# Fitting a minibinder to the tyrosine strand of a PqqD family protein

A tyrosine flanked by two more tyrosines marks the binding site on this target, a PqqD family protein from an Omnitrophica bacterium. The starting design, a 66-residue minibinder, paired a short strand with that stretch and laid helices against the neighbouring surface.

Target sequence: MDLSQRYTIDKDKVTYRIIDNEAVILNLDNGYYYSLNEVGTRIWEAIDKQKDLSQILNFLKEEHQLPERQLKSDLMGLVKDLEKEELIGTYEPQQRLAGLHKITA

Starting binder sequence: SIKMKKYKLPEKIFELMQSLDDGDEEEVEEIIEEYEEEEEEEEISPEMLRILAQMYLDWLRRRRRR

Folding the sequences together gives this model.
């Protein structure tokens, strides 16, 4: 897993709201919903802002007094869980180009 | 620590929620009232159900505006 990797939230099947600094996420394809604690929510928000994994790890290092190795492991664990639940996907060139085309058109 | 919890919406509630139209705020309250009356062991709180239904309505409005 490459730290320059970016992920996206598929807004066609996932919606969320942040309540008391905790995200509630609804997957409209399968009918599951999820809650994230405060740290997970900050990661989720950064993914929605299209930060790559190195950017996310950097802010975690600034906010926490934990070894980088542990923060990276925790970050990768959440990303794998989010991907497994189909809440996020990898940023793909074709999807990104289609999004840019819509903006300019 | 990073924690994610996963929950399943009752299937009937998910179906009723998906039948909503983007102007159906009053129908959300009817869904909640029916769920409270029919379920002795509620799997989801009425407050959370209202939040999820409103999230769905917001999502519908954003899609239809496009």
């Amino acid at each position: 897993m490459d730290l320059s990797q970016r992920y996206t939230i598929d807004k066609d099947k996932v919606t969320y709201r942040i309540i008391d600094n905790e995200a509630v996420i609804l997957n409209l394809d399968n009918g599951y919903y999820y809650s994230l604690n405060e740290v997970g929510t900050r990661i989720w928000e950064a993914i929605d802002k299209q930060k790559d994994l190195s950017q996310i790890l950097n802010f975690l290092k600034e906010e926490h007094q934990l070894p980088e190795r542990q923060l990276k492991s925790d970050l990768m664990g959440l990303v794998k869980d989010l991907e497994k639940e189909e809440l996020i996907g990898t940023y793909e060139p074709q999807q990104r180009l289609a999004g840019l085309h819509k903006i300019t058109a | 620590s990073i924690k994610m919890k996963k929950y399943k919406l009752p299937e009937k509630i998910f179906e009723l929620m998906q039948s909503l139209d983007d102007g159906d705020e009053e129908e959300v309250e009817e869904i909640i009232e029916e769920y409270e009356e029919e379920e002795e062991e509620e799997e989801i709180s009425p407050e959370m159900l209202r939040i999820l239904a409103q999230m769905y309505l917001d999502w519908l409005r954003r899609r239809r505006r496009r």

All structures and binding effects described here were computed, and none was checked by experiment. Each round altered the current lead, meaning the best design up to that point, and was compared with it. Changes are always in the binder.

## The N-terminal segment

Round 1 combined I2V and K5G. I2 had rested against target V39, I43, D74 and L78, while K5 made a backbone hydrogen bond with target S35. The pair was predicted to be neutral, and the starting design stayed the lead. The smaller valine kept only V39 and L78, though binder M4 now reached L78 too. Glycine preserved the S35 bond, which needs no side chain.

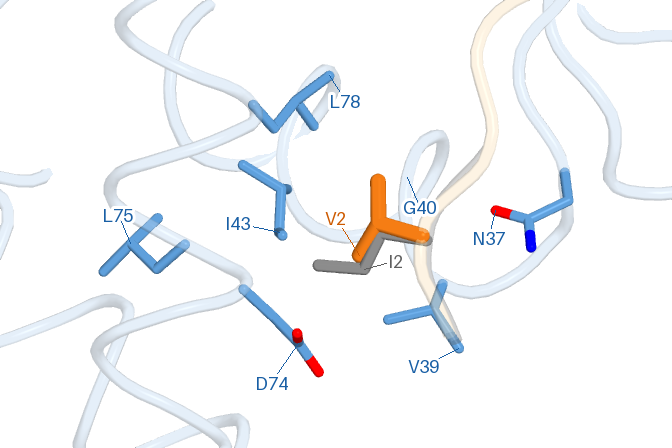
I2V among target V39, I43, D74 and L78, with the old side chain gray, the new one orange and target residues blue. In every panel, a dashed line is a polar contact in that particular model; the description keeps to bonds found in a majority of the models.

Round 2 tried M4S and K5E. M4 had nestled against target Y34, L36 and D81, next to the K5 bond with target S35. Predicted affinity hardly moved. Serine only grazed S35 and L36, and glutamate kept the backbone bond. The contacts do not explain why losing methionine's packing cost so little.

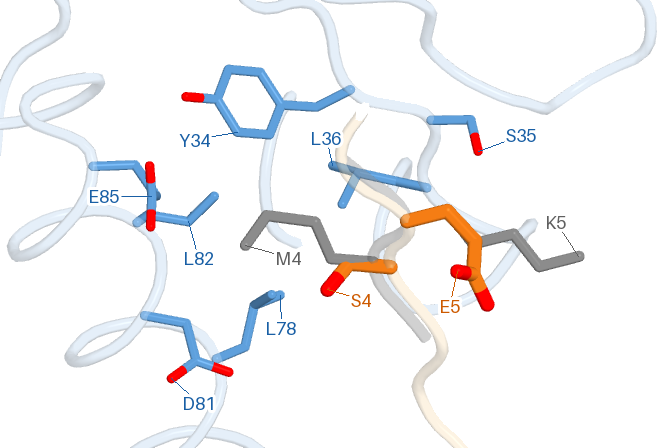
M4S and K5E near target Y34, S35, L36 and D81.

In round 3, K5R altered the same partner of target S35, and Q54E replaced a helix 3 glutamine that had brushed target R17. The modelled interaction stayed about as strong. R5 retained the backbone bond and E54 formed a salt bridge with R17. Surface ion pairs often gain little because both charges must give up water, which may apply here.

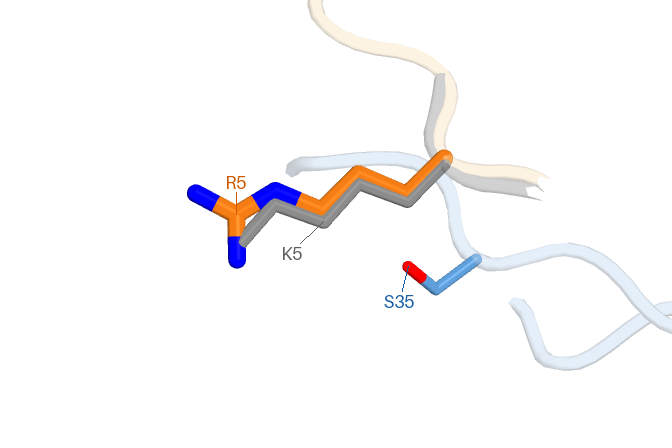
K5R beside target S35.

## Around target Y33 and N37

Round 4 made I44M, at a loop residue that leaned on target Y33. The change was predicted to impair binding, and it was dropped. Methionine still touched Y33, but binder M48 lost target V24. A longer, more flexible side chain may have unsettled the local packing.

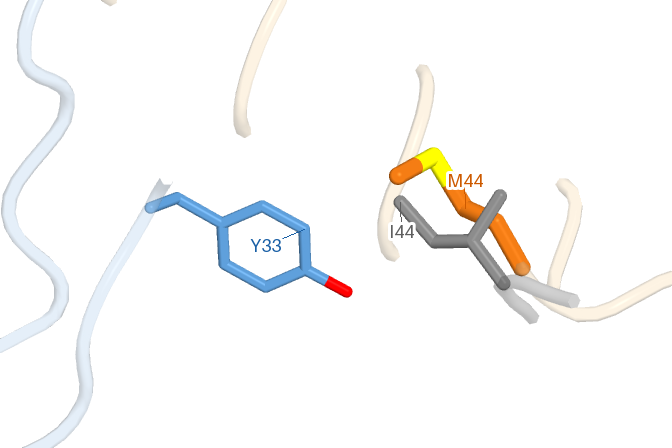
I44M next to target Y33.

Round 5 introduced K3P and A53L. K3 had hydrogen-bonded to target N37 through its backbone, and A53 had no lasting contact with the target. Predicted affinity increased, and this design became the current lead.

Proline, which lacks a backbone NH, rested against N37 without those bonds, while L53 stayed clear of the target. The binder's S1 switched its hydrogen bond from target N37 to D74, its M4 gained target L82, and its L9 settled against target G31. Binder I2 and M55 lost target I43 and I25, respectively. Proline may have stiffened the N-terminus in a useful shape, or leucine may have steadied the binder's fold, but neither was tested alone.

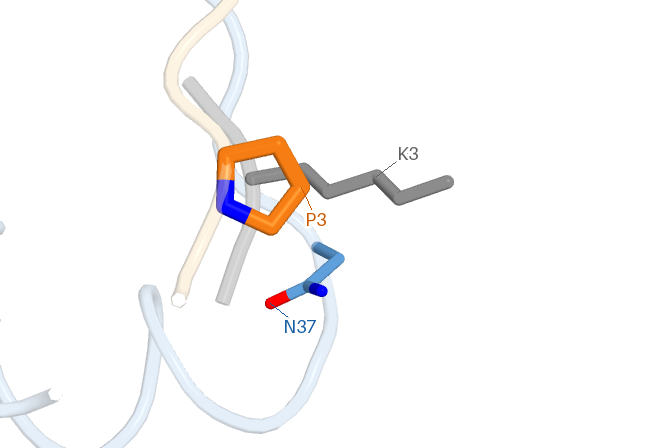
K3P beside target N37.

Round 6 tested K5R by itself, at the backbone link to target S35. It was computed to be neutral. The link persisted, suggesting that the main chain did the work here.

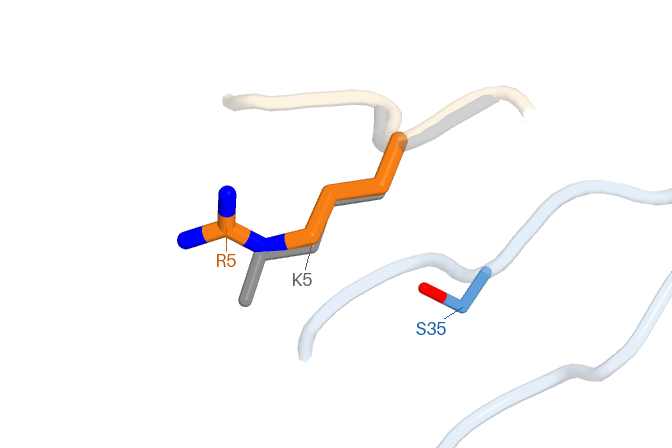
K5R and target S35.

E41D, in round 7, shortened a loop residue that had no regular partner on the target. Predicted binding was essentially unchanged. Aspartate kept the charge and likewise stayed off the interface.

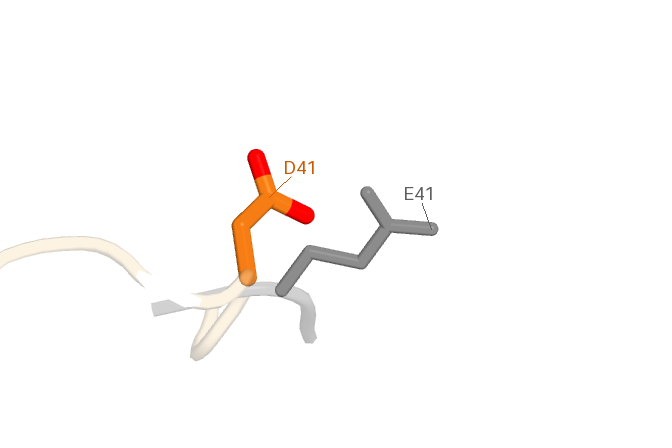
E41D, with no target residue close enough to be drawn.

Round 8 paired K8F with F14Y. K8 had lain along target Y32, and F14 against target L28, N30 and G31. Together they were predicted to be neutral. F8 kept Y32, but Y14 made no consistent contact. Binder Y7 gained target Y34 and a hydrogen bond to S35, and binder M55 bonded to target T15. These gains may have offset the losses, which also included binder M4 with target L82, M48 with V24, and R62 with T15.

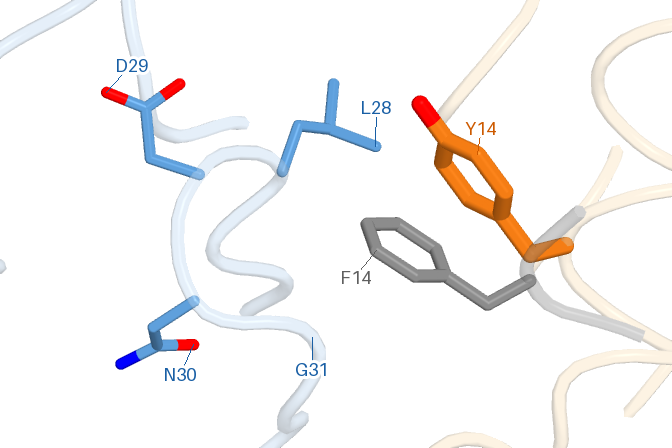
F14Y by target L28, D29, N30 and G31.

Round 9 brought K8H and L52R, at residues that had touched target Y32 and Y33, respectively. The modelled interaction got much weaker, so the lead was kept. H8 still met Y32, and R52 reached target V24 and Y33, while binder M48 lost both. A charge pushed into this hydrophobic cluster is the likelier cause, although the two changes were not separated.

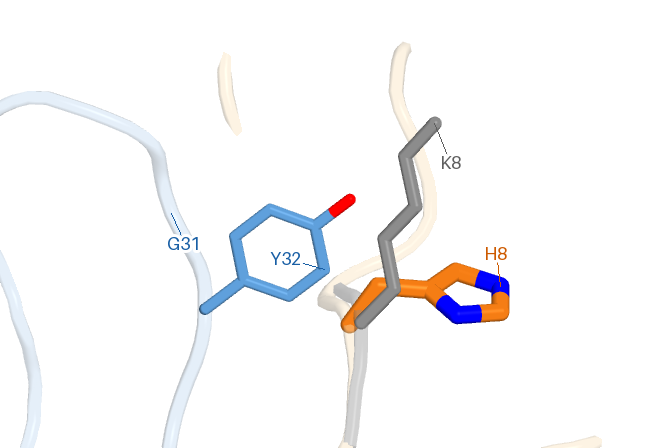
K8H near target G31 and Y32.

## Target R17 and the tyrosine strand

Round 10 made Q54R, where glutamine had only skimmed target R17. The change was computed to be neither favorable nor unfavorable. Arginine was just as marginal a contact, so the like charges probably had room to avoid each other.

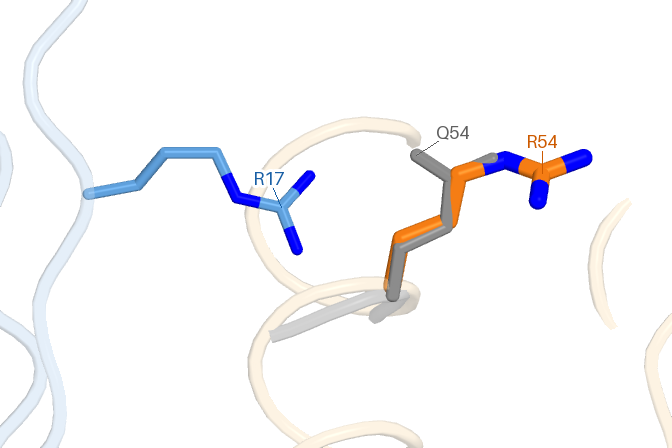
Q54R near target R17.

In round 11, K8I replaced the lysine lying along target Y32. Predicted affinity held steady. Isoleucine touched the same residue, suggesting that its ring accepts a branched hydrocarbon about as well as lysine's nonpolar stem.

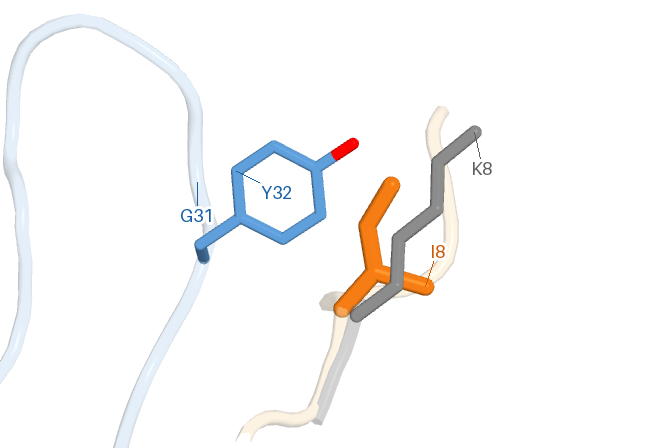
K8I beside target G31 and Y32.

Round 12 trimmed another neighbour of target Y33 with I44V. This was predicted to be neutral, although valine scarcely reached the ring. Given the methionine result, a compact, branched shape may matter more here than the contact itself.

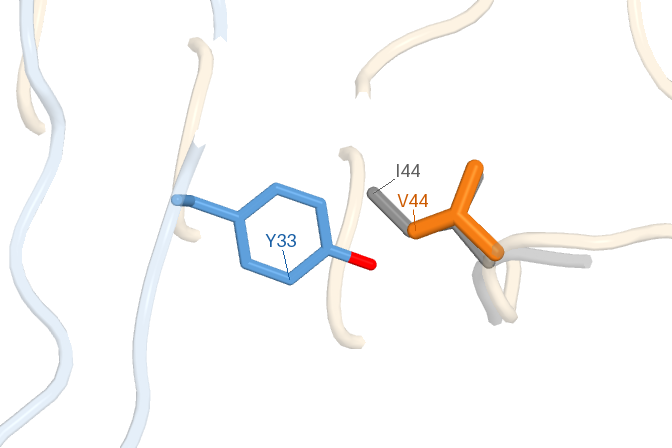
I44V and target Y33.

Round 13 tried K5N at the backbone partner of target S35. The modelled interaction was no stronger or weaker. Asparagine kept the backbone bond and also bonded to S35 through its side chain, perhaps merely replacing water.

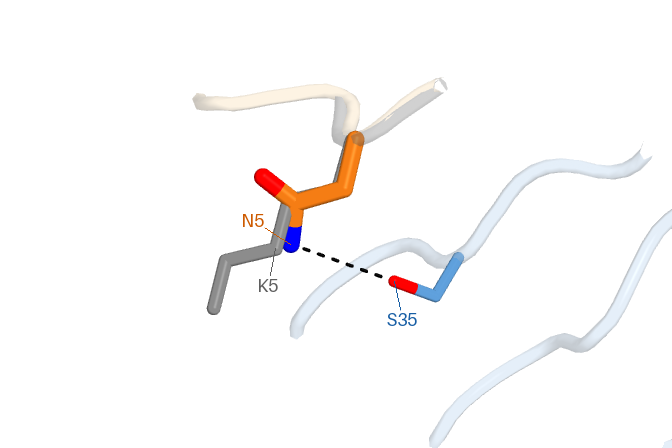
K5N next to target S35.

D58I, in round 14, replaced an aspartate that formed a salt bridge with target R17. Predicted binding stayed about level. Isoleucine found no stable partner, so the bridge apparently contributed little, much like the one added in round 3.

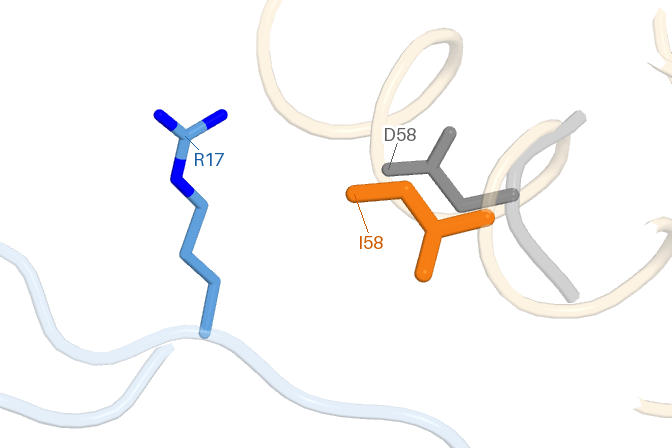
D58I near target R17.

## The helices and the surface around target L26

Round 15 made M17H in helix 1, where methionine had pressed against target L26. The change was predicted to be strongly deleterious and was set aside. Histidine touched target L28 instead, and binder L9 moved onto target L26 and Y32. Binder F14 lost target L28 and N30, and binder M48 lost target V24. A rigid, polar ring probably could not fill methionine's place against leucine, and the surrounding packing shifted.

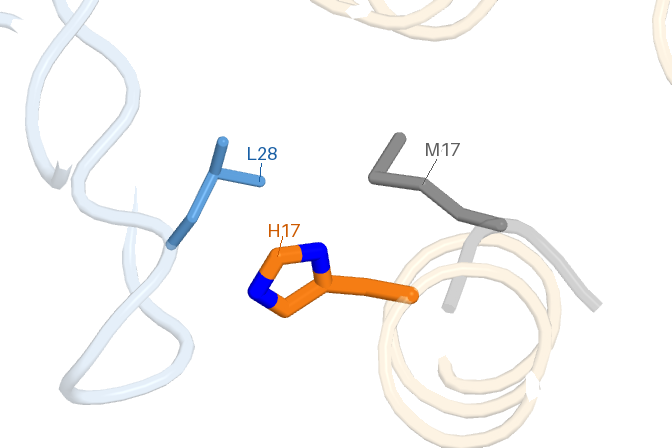
M17H with target L28, showing the old binder laid onto the new pose.

Round 16 altered the adjacent residue with L16Q; this leucine had not engaged the target. The change was predicted to improve binding, and it joined K3P and A53L in the current lead. Glutamine did not engage the target either, so the contacts offer no explanation. A polar residue may simply suit this spot on the helix better.

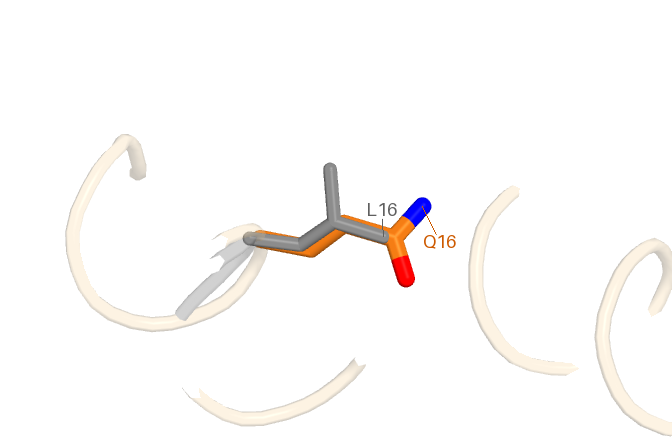
L16Q, with no target residue near enough to be drawn.

Round 17 combined M17H and Q54E, at residues that had rested on target L26 and grazed target R17, respectively. Predicted affinity decreased sharply, and the lead stood. E54 again formed its salt bridge, but H17 had no lasting contact. Binder L9 again moved onto target L26 and Y32, binder F14 lost target N30 and G31, and binder R63 lost its salt bridge with target D12. Since M17H alone had a similar effect, it was probably responsible.

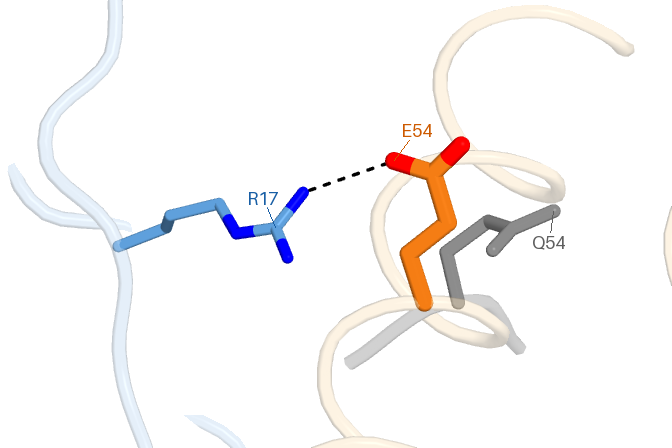
Q54E beside target R17.

Round 18 tried E15A and M48L. E15 had been clear of the target, while M48 touched target V24. The pair was computed to be neutral. A15 remained clear, L48 leaned on target Y33 instead, and binder F14 gained target D29. Leucine plausibly fitted because it kept the cluster hydrophobic.

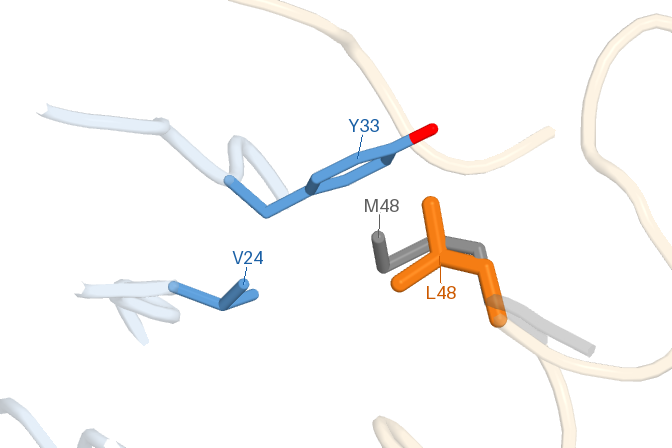
M48L with target V24 and Y33.

Round 19 joined K5R, at the backbone link to target S35, with R64A, at a residue lacking any regular target contact. Predicted affinity was much the same, and the changes were not kept. The S35 bond survived, A64 stayed off the interface, and binder F14 again picked up target D29.

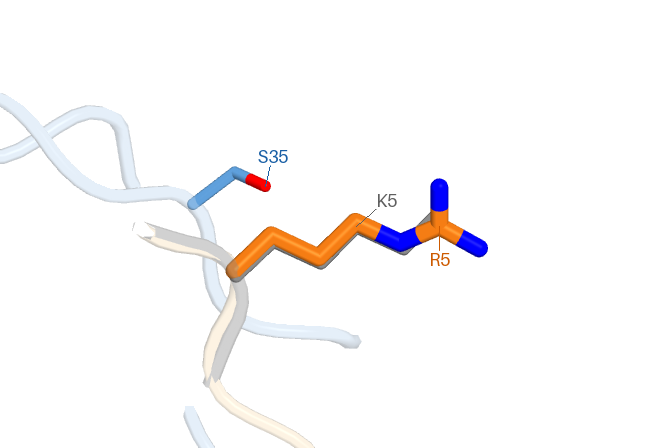
K5R alongside target S35.

## What this target wants from a binder

The best design was the lead from round 16, carrying K3P, L16Q and A53L. It was predicted to bind better than the starting design, and its interface was modelled with confidence.

Final binder sequence: SIPMKKYKLPEKIFEQMQSLDDGDEEEVEEIIEEYEEEEEEEEISPEMLRILLQMYLDWLRRRRRR

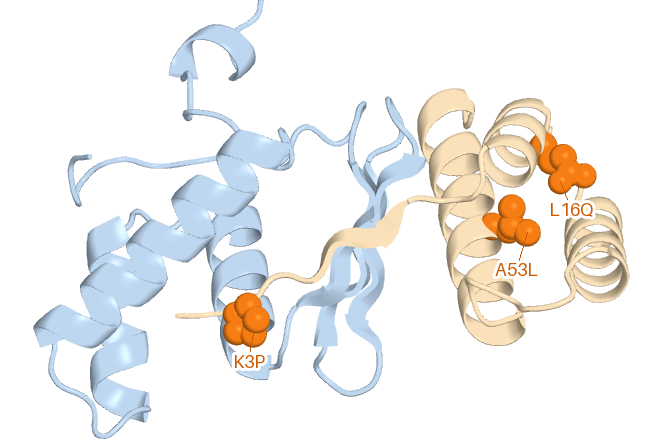
The whole final complex, with the target pale blue, the binder pale orange and side chains that differ from the start as orange spheres.

The predictions favor a strand whose backbone, at binder positions 5, 7 and 9, pairs with target S35, Y33 and G31. Position 5 tolerated small, polar and charged residues alike, and position 8 accepted lysine, isoleucine or phenylalanine against target Y32.

They also favor hydrophobic side chains over target V24, L26 and Y33: methionine at binder 17, isoleucine or valine at 44, methionine or leucine at 48, and probably leucine at 52. Binder Y7 and L9 covered target Y33 as well, while M55 and W59 lay over target T15 and its surroundings, but these positions were never varied.

The modelled gains came from proline at 3 together with leucine at 53, and from glutamine at 16, outside the interface. Adding or removing a salt bridge to target R17 made little predicted difference. The predictions argue against histidine at 17, methionine at 44 and, less certainly, arginine at 52.